Scientist: How does a small helical binder hold on to a patch of strands and loops where greasy side chains lie among charged ones? It has to cover the first kind without leaving the second short of partners. The target is the urease accessory protein UreE from Magnetococcales, and the starting design is a 71-residue minibinder.

Target: MILLTSFADADAPQAVLTLSLTWQERAYSRLQSRLSSGDAVILMLPHGTHLQDGDRLWSDDGRVVQVEAALESLLRVEADDPRLLLRAAYHVGNRHAPLQVGEGFLLLPEDELLAALLRQLGCRVTAVRAPFEAERGAYAGGHHHHDEDEEEGKGHTPHIHAFG

Starting design: MSFHDYLSPEKRAVVEEFAREKEREEGRKLSPDELMKAFVKAFFDSGAHKEDPDFARSLNQAVVKYLKSQR

The two are predicted to dock like this:
């Protein structure tokens, strides 16, 4: 069992281990998981930490672990009309669903009702496997569905879904 | 020095009781590192990191302080 407790320094050795995490998992400061090697790992990071693809962490045994964004089951949303993509993004946000904004496309977690809605609007909606990084809302750095299983000492995280 | 020295007396007592039981089972004393890993593993395996957020935060801070003291 390996403990990951801090970010690696710029002069740390090259990562020899990888940790593949979904977007939602990267928001947890405390997480039990497994490395790509199969080794058991426990994350014990500072409260409010959000991990990103490529982040490097110190293990308790002095090795470096690189975080990778896991491939997730997503909906890719496209439209010929740019205004239709803007409307699609509005409807996804109105449903409090996370959304990634790309060049000419949107990504969101699989959701049959949202898929049907977006197709009815006239969007092309296809299932894909891709890394996911949701758009940060007005509460970037806050606690949205997000970052901890546990509460901070001064209260609980509000359930506010802030989308672009 | 061990990670539980950084905990409040009530939480430290929980770790000390765990240590006594674990050492009885294994028939030997655990090193500070061994105790830390054994307790953290048991804490997460039980789901206590989700069910007791105050203990989880205190444990997180104590482990970090302990590991920094070893460098």
């Amino acid at each position: 069992m390996i403990l990951l407790t801090s970010f690696a320094d710029a002069d740390a050795p090259q990562a020899v281990l990888t940790l593949s995490l979904t977007w939602q998992e990267r928001a947890y400061s405390r997480l039990q998981s497994r490395l790509s090697s199969g080794d058991a790992v426990i994350l014990m990071l500072p409260h409010g930490t959000h991990l990103q693809d490529g982040d490097r962490l110190w293990s308790d045994d002095g090795r470096v672990v690189q975080v990778e964004a896991a491939l997730e089951s997503l909906l890719r949303v496209e439209a010929d009309d740019p205004r239709l993509l803007l409307r699609a993004a509005y409807h996804v946000g109105n449903r409090h669903a996370p959304l990634q904004v790309g060049e000419g496309f949107l990504l969101l977690p699989e959701d049959e009702l949202l898929a049907a809605l977006l197709r009815q609007l006239g969007c092309r909606v296809t299932a894909v496997r891709a890394p996911f990084e949701a758009e940060r809302g007005a509460y970037a750095g806050g606690h949205h569905h997000h970052d901890e299983d546990e509460e901070e000492g001064k209260g609980h995280t509000p359930h506010i879904h802030a989308f672009g | 020095m061990s990670f539980h020295d950084y905990l409040s007396p009530e939480k430290r007592a929980v770790v000390e009781e765990f240590a006594r039981e674990k050492e009885r089972e294994e028939g030997r004393k655990l090193s500070p590192d061994e105790l830390m890993k054994a307790f953290v593993k048991a804490f997460f395996d039980s789901g206590a990191h989700k069910e007791d957020p105050d203990f989880a935060r205190s444990l997180n801070q104590a482990v970090v302080k302990y590991l920094k003291s070893q460098r």

Colleague: Every structure and effect we discuss is a prediction from a structural model, plausible but never measured. At the start, the binder's helices 2 and 3 lie against the target's L3, I42 and M44, with the target's R30, Q32 and D60 offering polar partners. Each trial is compared with the incumbent, the best design so far.

Scientist: What does N60A do in the binder's helix 3?

Colleague: It is predicted to weaken binding greatly. The asparagine rests on target M44 and hydrogen-bonds to the backbone of target L45. Alanine is too short and has no polar tip, which probably explains why the model finds no reliable pose.

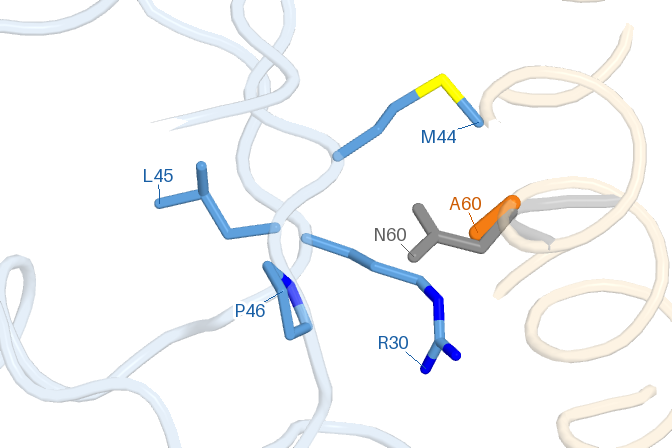
N60A overlaid on the earlier pose near target R30, M44, L45 and P46, with the old side chain gray, the new one orange and the target's residues blue. Only one of the repeated predictions is pictured each time, with dashes for its possible hydrogen bonds; the text follows the consensus of the predictions, so the two can differ.

Scientist: And its neighbor, with L59Q?

Colleague: Predicted binding is much weaker, and the placement becomes uncertain. The leucine only grazes target M44, so lost contact explains little. Its shape and greasiness may help seat helix 3.

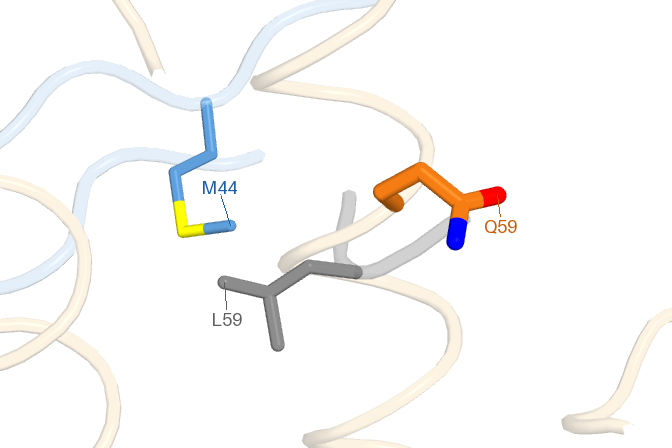
L59Q overlaid on the earlier pose, beside target M44.

Scientist: What about K50I, in the loop before helix 3?

Colleague: That is predicted to be harmful, and no dependable pose emerges. The lysine has no lasting contact with the target, so the contacts leave this unexplained.

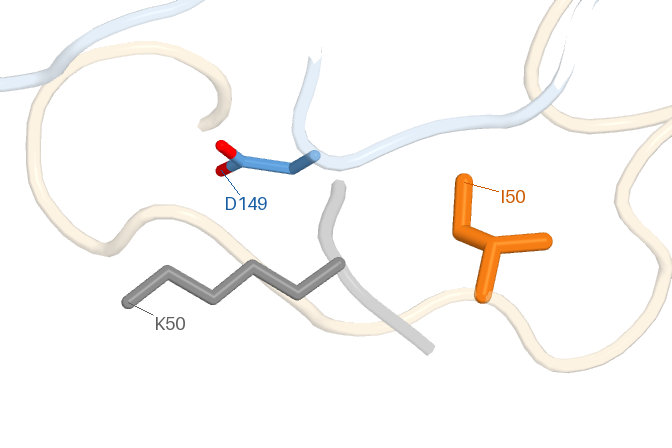
K50I overlaid on the earlier pose, with target D149.

Scientist: How does R71E fare, at the binder's C-terminus?

Colleague: It is predicted to weaken binding sharply, leaving the pose in doubt. The arginine merely brushes target W58 and S59. A new negative charge might be unwelcome near the target's acidic D60 and D61, but that is conjecture.

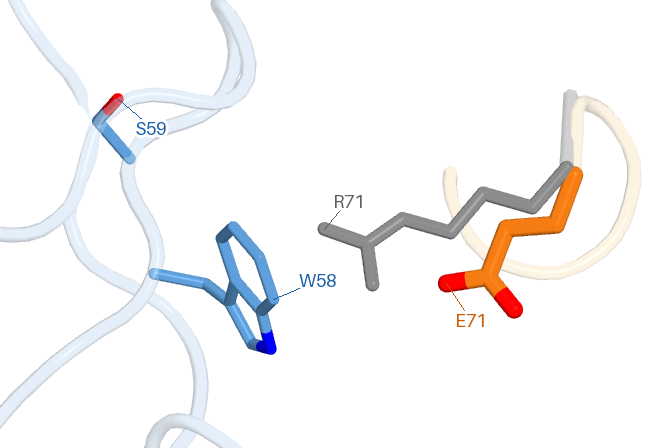
R71E overlaid on the earlier pose, with target W58 and S59.

Scientist: And K37V, in helix 2?

Colleague: Predicted binding is far weaker. The lysine lies against target M1, hydrogen-bonds to its backbone and forms a salt bridge with target D60. Valine has neither the reach nor the charge for this, a likely reason the model cannot place the binder reliably. The starting design is still the incumbent.

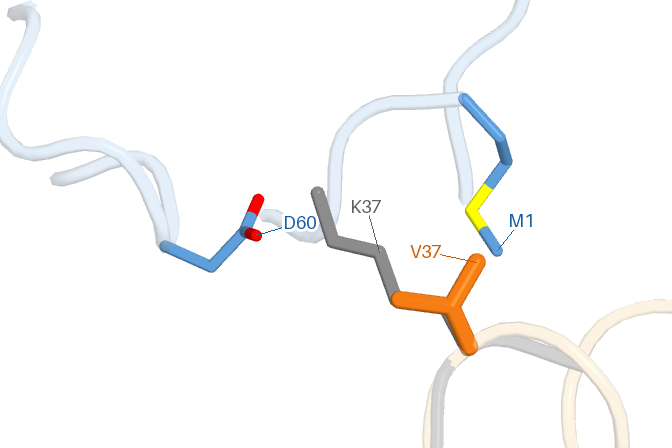
K37V overlaid on the earlier pose, with target M1 and D60.

Scientist: What happens with P53E, at the start of helix 3?

Colleague: It is predicted to strengthen binding. The proline hardly reaches the target, just skimming its E150, whereas the glutamate forms a salt bridge with target R30. The binder also shifts: its H49 now rests on R30 and hydrogen-bonds to it through the binder's backbone, and its L59 settles on target M44. Both the charge pairing and the new seating plausibly contribute. P53E is carried into the incumbent.

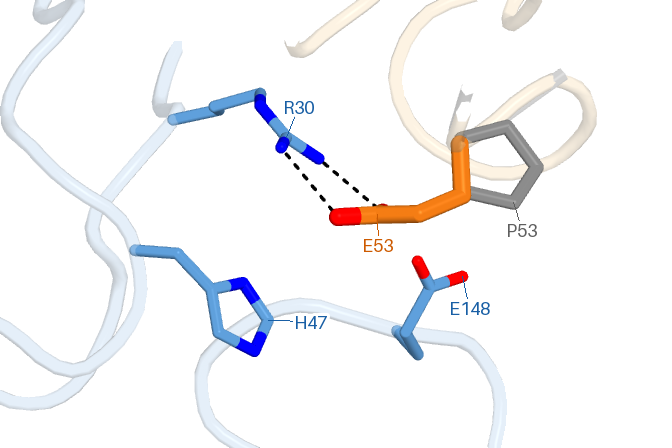
P53E with the old binder overlaid on the new pose, near target R30, H47 and E148.

Scientist: What does F44D do in helix 2?

Colleague: It is predicted to be very harmful, with no trustworthy pose. The binder's ring spans target R30, L31, Q32, I42 and M44. Aspartate would cover little of that surface and put a charge against its nonpolar part.

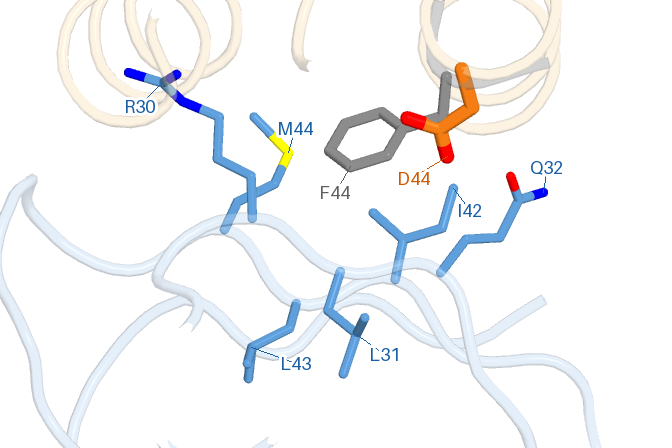
F44D overlaid on the earlier pose, with target R30, L31, Q32, I42, L43 and M44.

Scientist: And the loop mutation D52G?

Colleague: Predicted binding is about the same. Neither residue holds a contact with the target. As the pose shifts, binder E53 comes to rest on target H47 while binder L59 leaves target M44, changes that may offset each other. The incumbent stays.

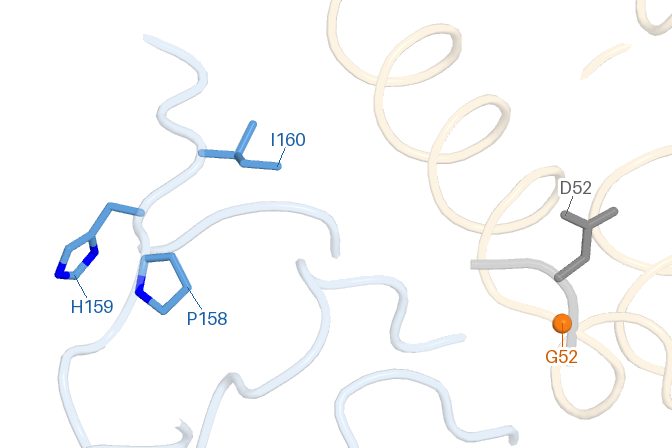
D52G with target P158, H159 and I160.

Scientist: What about E10D, in helix 1?

Colleague: It is predicted to be harmless. The pose moves, but neither acid engages the target steadily, and the mutation keeps the charge while trimming just one carbon.

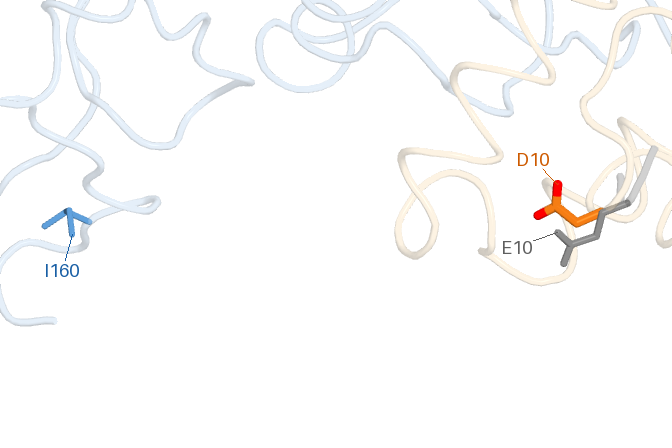
E10D with target I160.

Scientist: Back in the loop, how does K50L do?

Colleague: Predicted binding is essentially unchanged, and leucine, like lysine, makes no lasting target contact. So the positive charge looks dispensable here. Isoleucine branches closer to the backbone, which might matter in a loop, but K50I was made before P53E, so the comparison is imperfect.

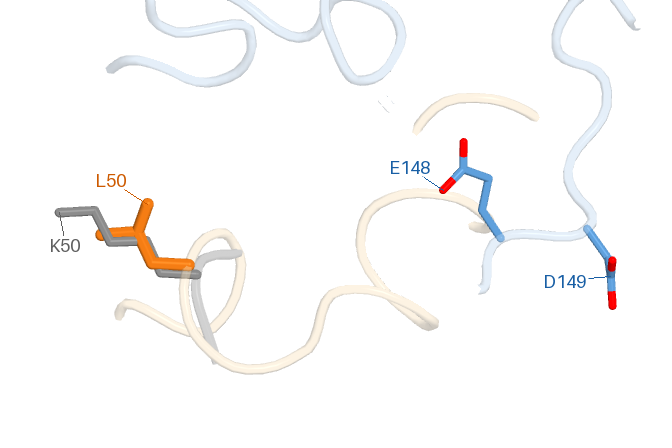
K50L with target E148 and D149.

Scientist: And E51M next door?

Colleague: That is predicted to be harmless too. Neither side chain stays in touch with the target, so the added nonpolar surface apparently finds nothing to cover. None of these neutral mutations is kept.

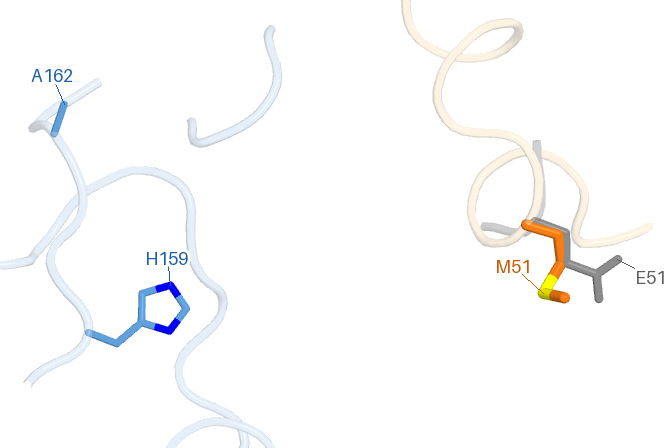
E51M with target H159 and A162.

Scientist: What does F44G do?

Colleague: It is predicted to weaken binding severely, and the pose is again unresolved. Glycine removes all the ring's packing against the target strands and tends to loosen a helix. Since both a charged and an uncharged replacement lose so much, the missing ring is the likeliest common cause.

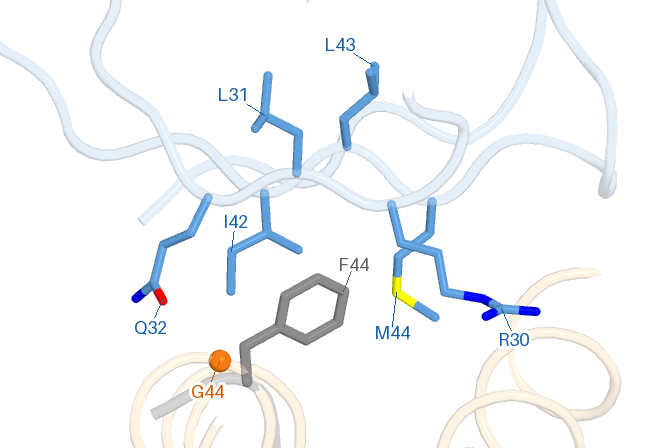
F44G overlaid on the earlier pose, with target R30, L31, Q32, I42, L43 and M44.

Scientist: How about R71N, back at the C-terminus?

Colleague: Predicted binding holds about level, though the pose shifts, and the mutation is not kept. In this incumbent, neither arginine nor asparagine keeps a target contact. Arginine therefore seems unnecessary. The earlier loss with glutamate could reflect its negative charge, or the different design it was made in.

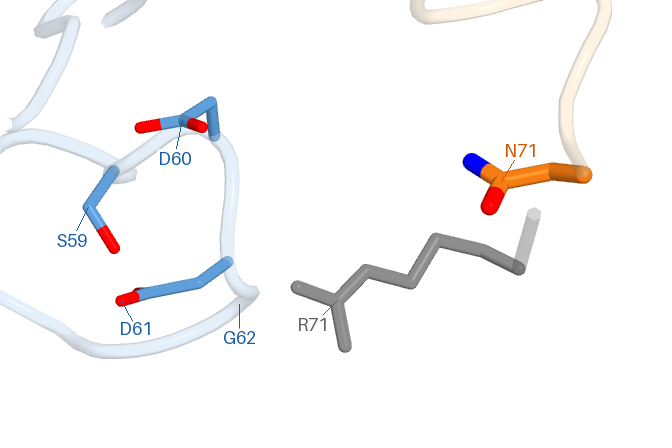
R71N with target S59, D60, D61 and G62.

Scientist: And K41F, in helix 2?

Colleague: It is predicted to weaken binding. The lysine only brushes target M1 and I42, and the phenylalanine does pack against M1. But the binder shifts, its D45 loses a hydrogen bond to target Q32, and its H49 loses both packing and hydrogen bond with target R30. The local gain seems to cost more elsewhere.

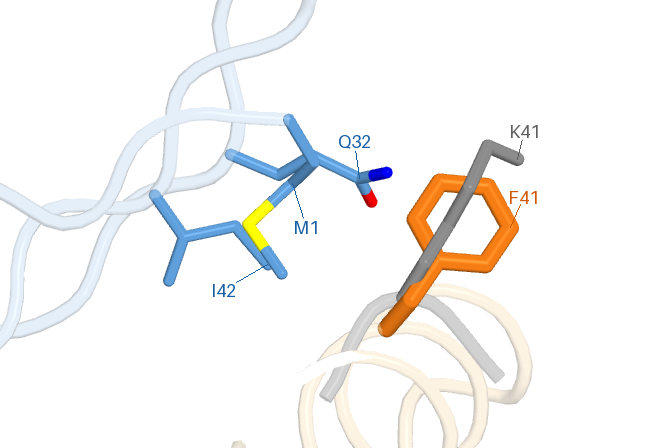
K41F with target M1, Q32 and I42.

Scientist: What does N60Q do in helix 3?

Colleague: Predicted binding is stronger. Glutamine keeps the amide and adds a carbon. It still rests on target M44, now packs on target L45 and P46 as well, and hydrogen-bonds to the backbone of target T5 instead of L45. Taken with the alanine result, this suggests the position needs both reach and a polar tip. N60Q joins P53E in the incumbent.

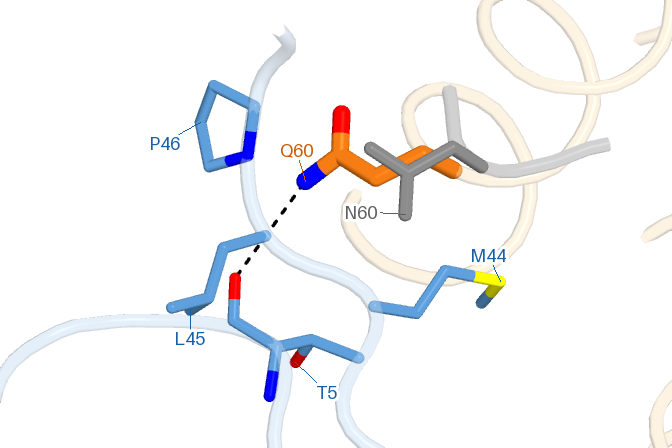
N60Q with target T5, M44, L45 and P46.

Scientist: And L59F beside it?

Colleague: That is predicted to be very harmful. Leucine sits against target M44 in the incumbent, while the larger ring scarcely meets it. The pose shifts, bringing binder V40 onto target M1 and binder L67 onto target T5, but binder Q60 loses its bond to T5 and its packing on target P46. With glutamine also doing poorly at 59, I infer that leucine's fit matters, beyond simply being nonpolar.

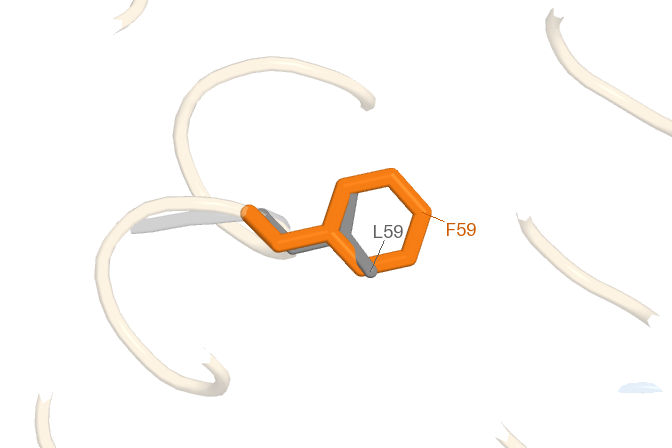
L59F with the old binder overlaid on the new pose.

Scientist: What about R57K, also in helix 3?

Colleague: Predicted binding barely changes. Arginine both rests on target H47 and hydrogen-bonds to it, while lysine keeps only the packing. That hydrogen bond seems to add little. The incumbent keeps its arginine.

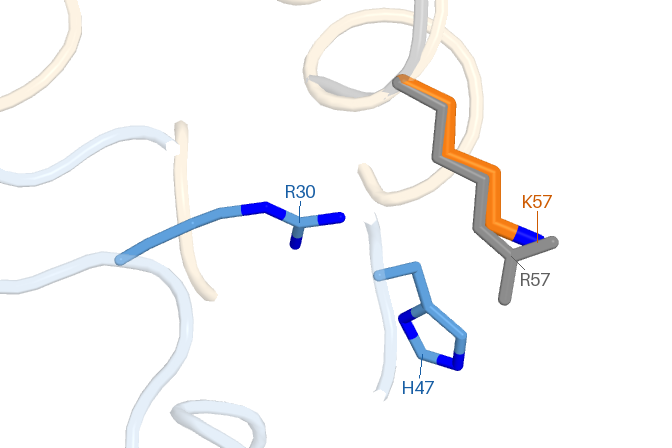
R57K with the old binder overlaid on the new pose, near target R30 and H47.

Scientist: How does A38S fare in helix 2?

Colleague: It is predicted to be harmless, but brings no gain and is left out. Both residues are small, and neither has a steady partner on the target.

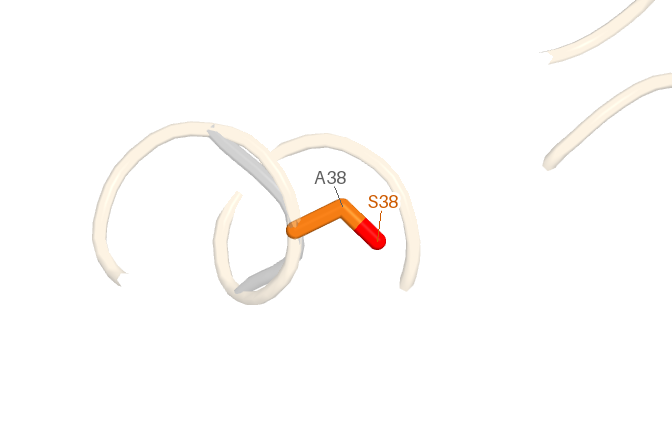
A38S with the old binder overlaid on the new pose.

Scientist: And D33Y, earlier in that helix?

Colleague: It is predicted to strengthen binding. The aspartate has no lasting target contact, whereas tyrosine reaches target D60 with a hydrogen bond. The pose shifts so that binder K37 also packs on target L3, and binder K41 on target M1. Replacing an acid with a hydrogen-bond donor plausibly suits this acidic loop, though the extra packing may share the credit. D33Y is carried forward.

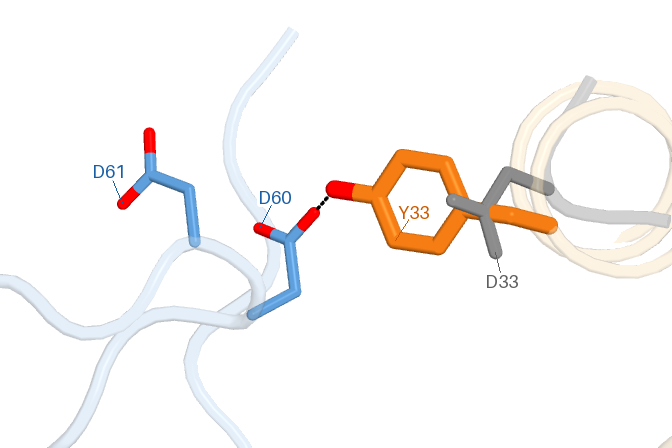
D33Y with target D60 and D61.

Scientist: Which design comes out best overall?

Colleague: The one carrying D33Y+P53E+N60Q. Its predicted binding is far stronger than the starting design's, and the model is confident of its interface.

Final design: MSFHDYLSPEKRAVVEEFAREKEREEGRKLSPYELMKAFVKAFFDSGAHKEDEDFARSLQQAVVKYLKSQR

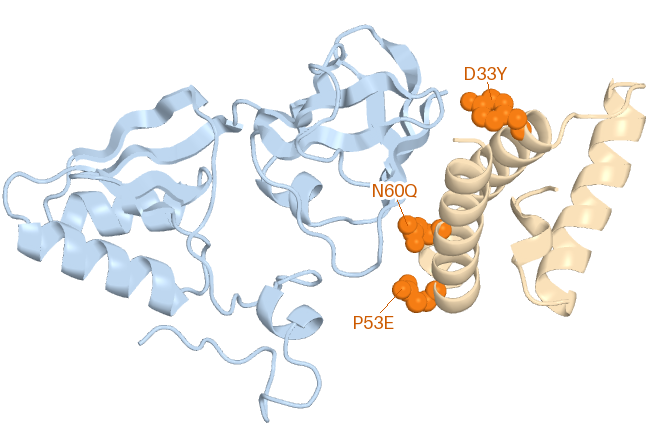
The final complex, with the target pale blue, the binder pale orange and the side chains that differ from the start as orange spheres.

Scientist: So what does this target want from a binder?

Colleague: The predictions favor a nonpolar center with well-matched polar partners around it. At the center, the binder's F44 lays a large ring across target R30, Q32, I42 and M44, and L59 fits against target M44. Binder M36, V40 and V63 extend that cover over target L3, I42 and M44, though no trial varies them.

Around this, they favor a long positive side chain at binder position 37 for target M1 and D60, and tyrosine at 33 as another partner for D60. Glutamate at binder position 53 pairs with target R30, and glutamine at 60 reaches the target's backbone while packing on its M44, L45 and P46. Position 57 accepts either arginine or lysine against target H47.

They disfavor stripping the ring from binder position 44, shortening 37 or 60 to a nonpolar stub, and putting glutamine or phenylalanine at 59. Less clearly explained are the losses with isoleucine at 50 and glutamate at 71, and most other changes away from the interface do little. Above all, the rings tried at 41 and 59 suggest avoiding added bulk that moves the binder off the hydrogen bonds it already makes.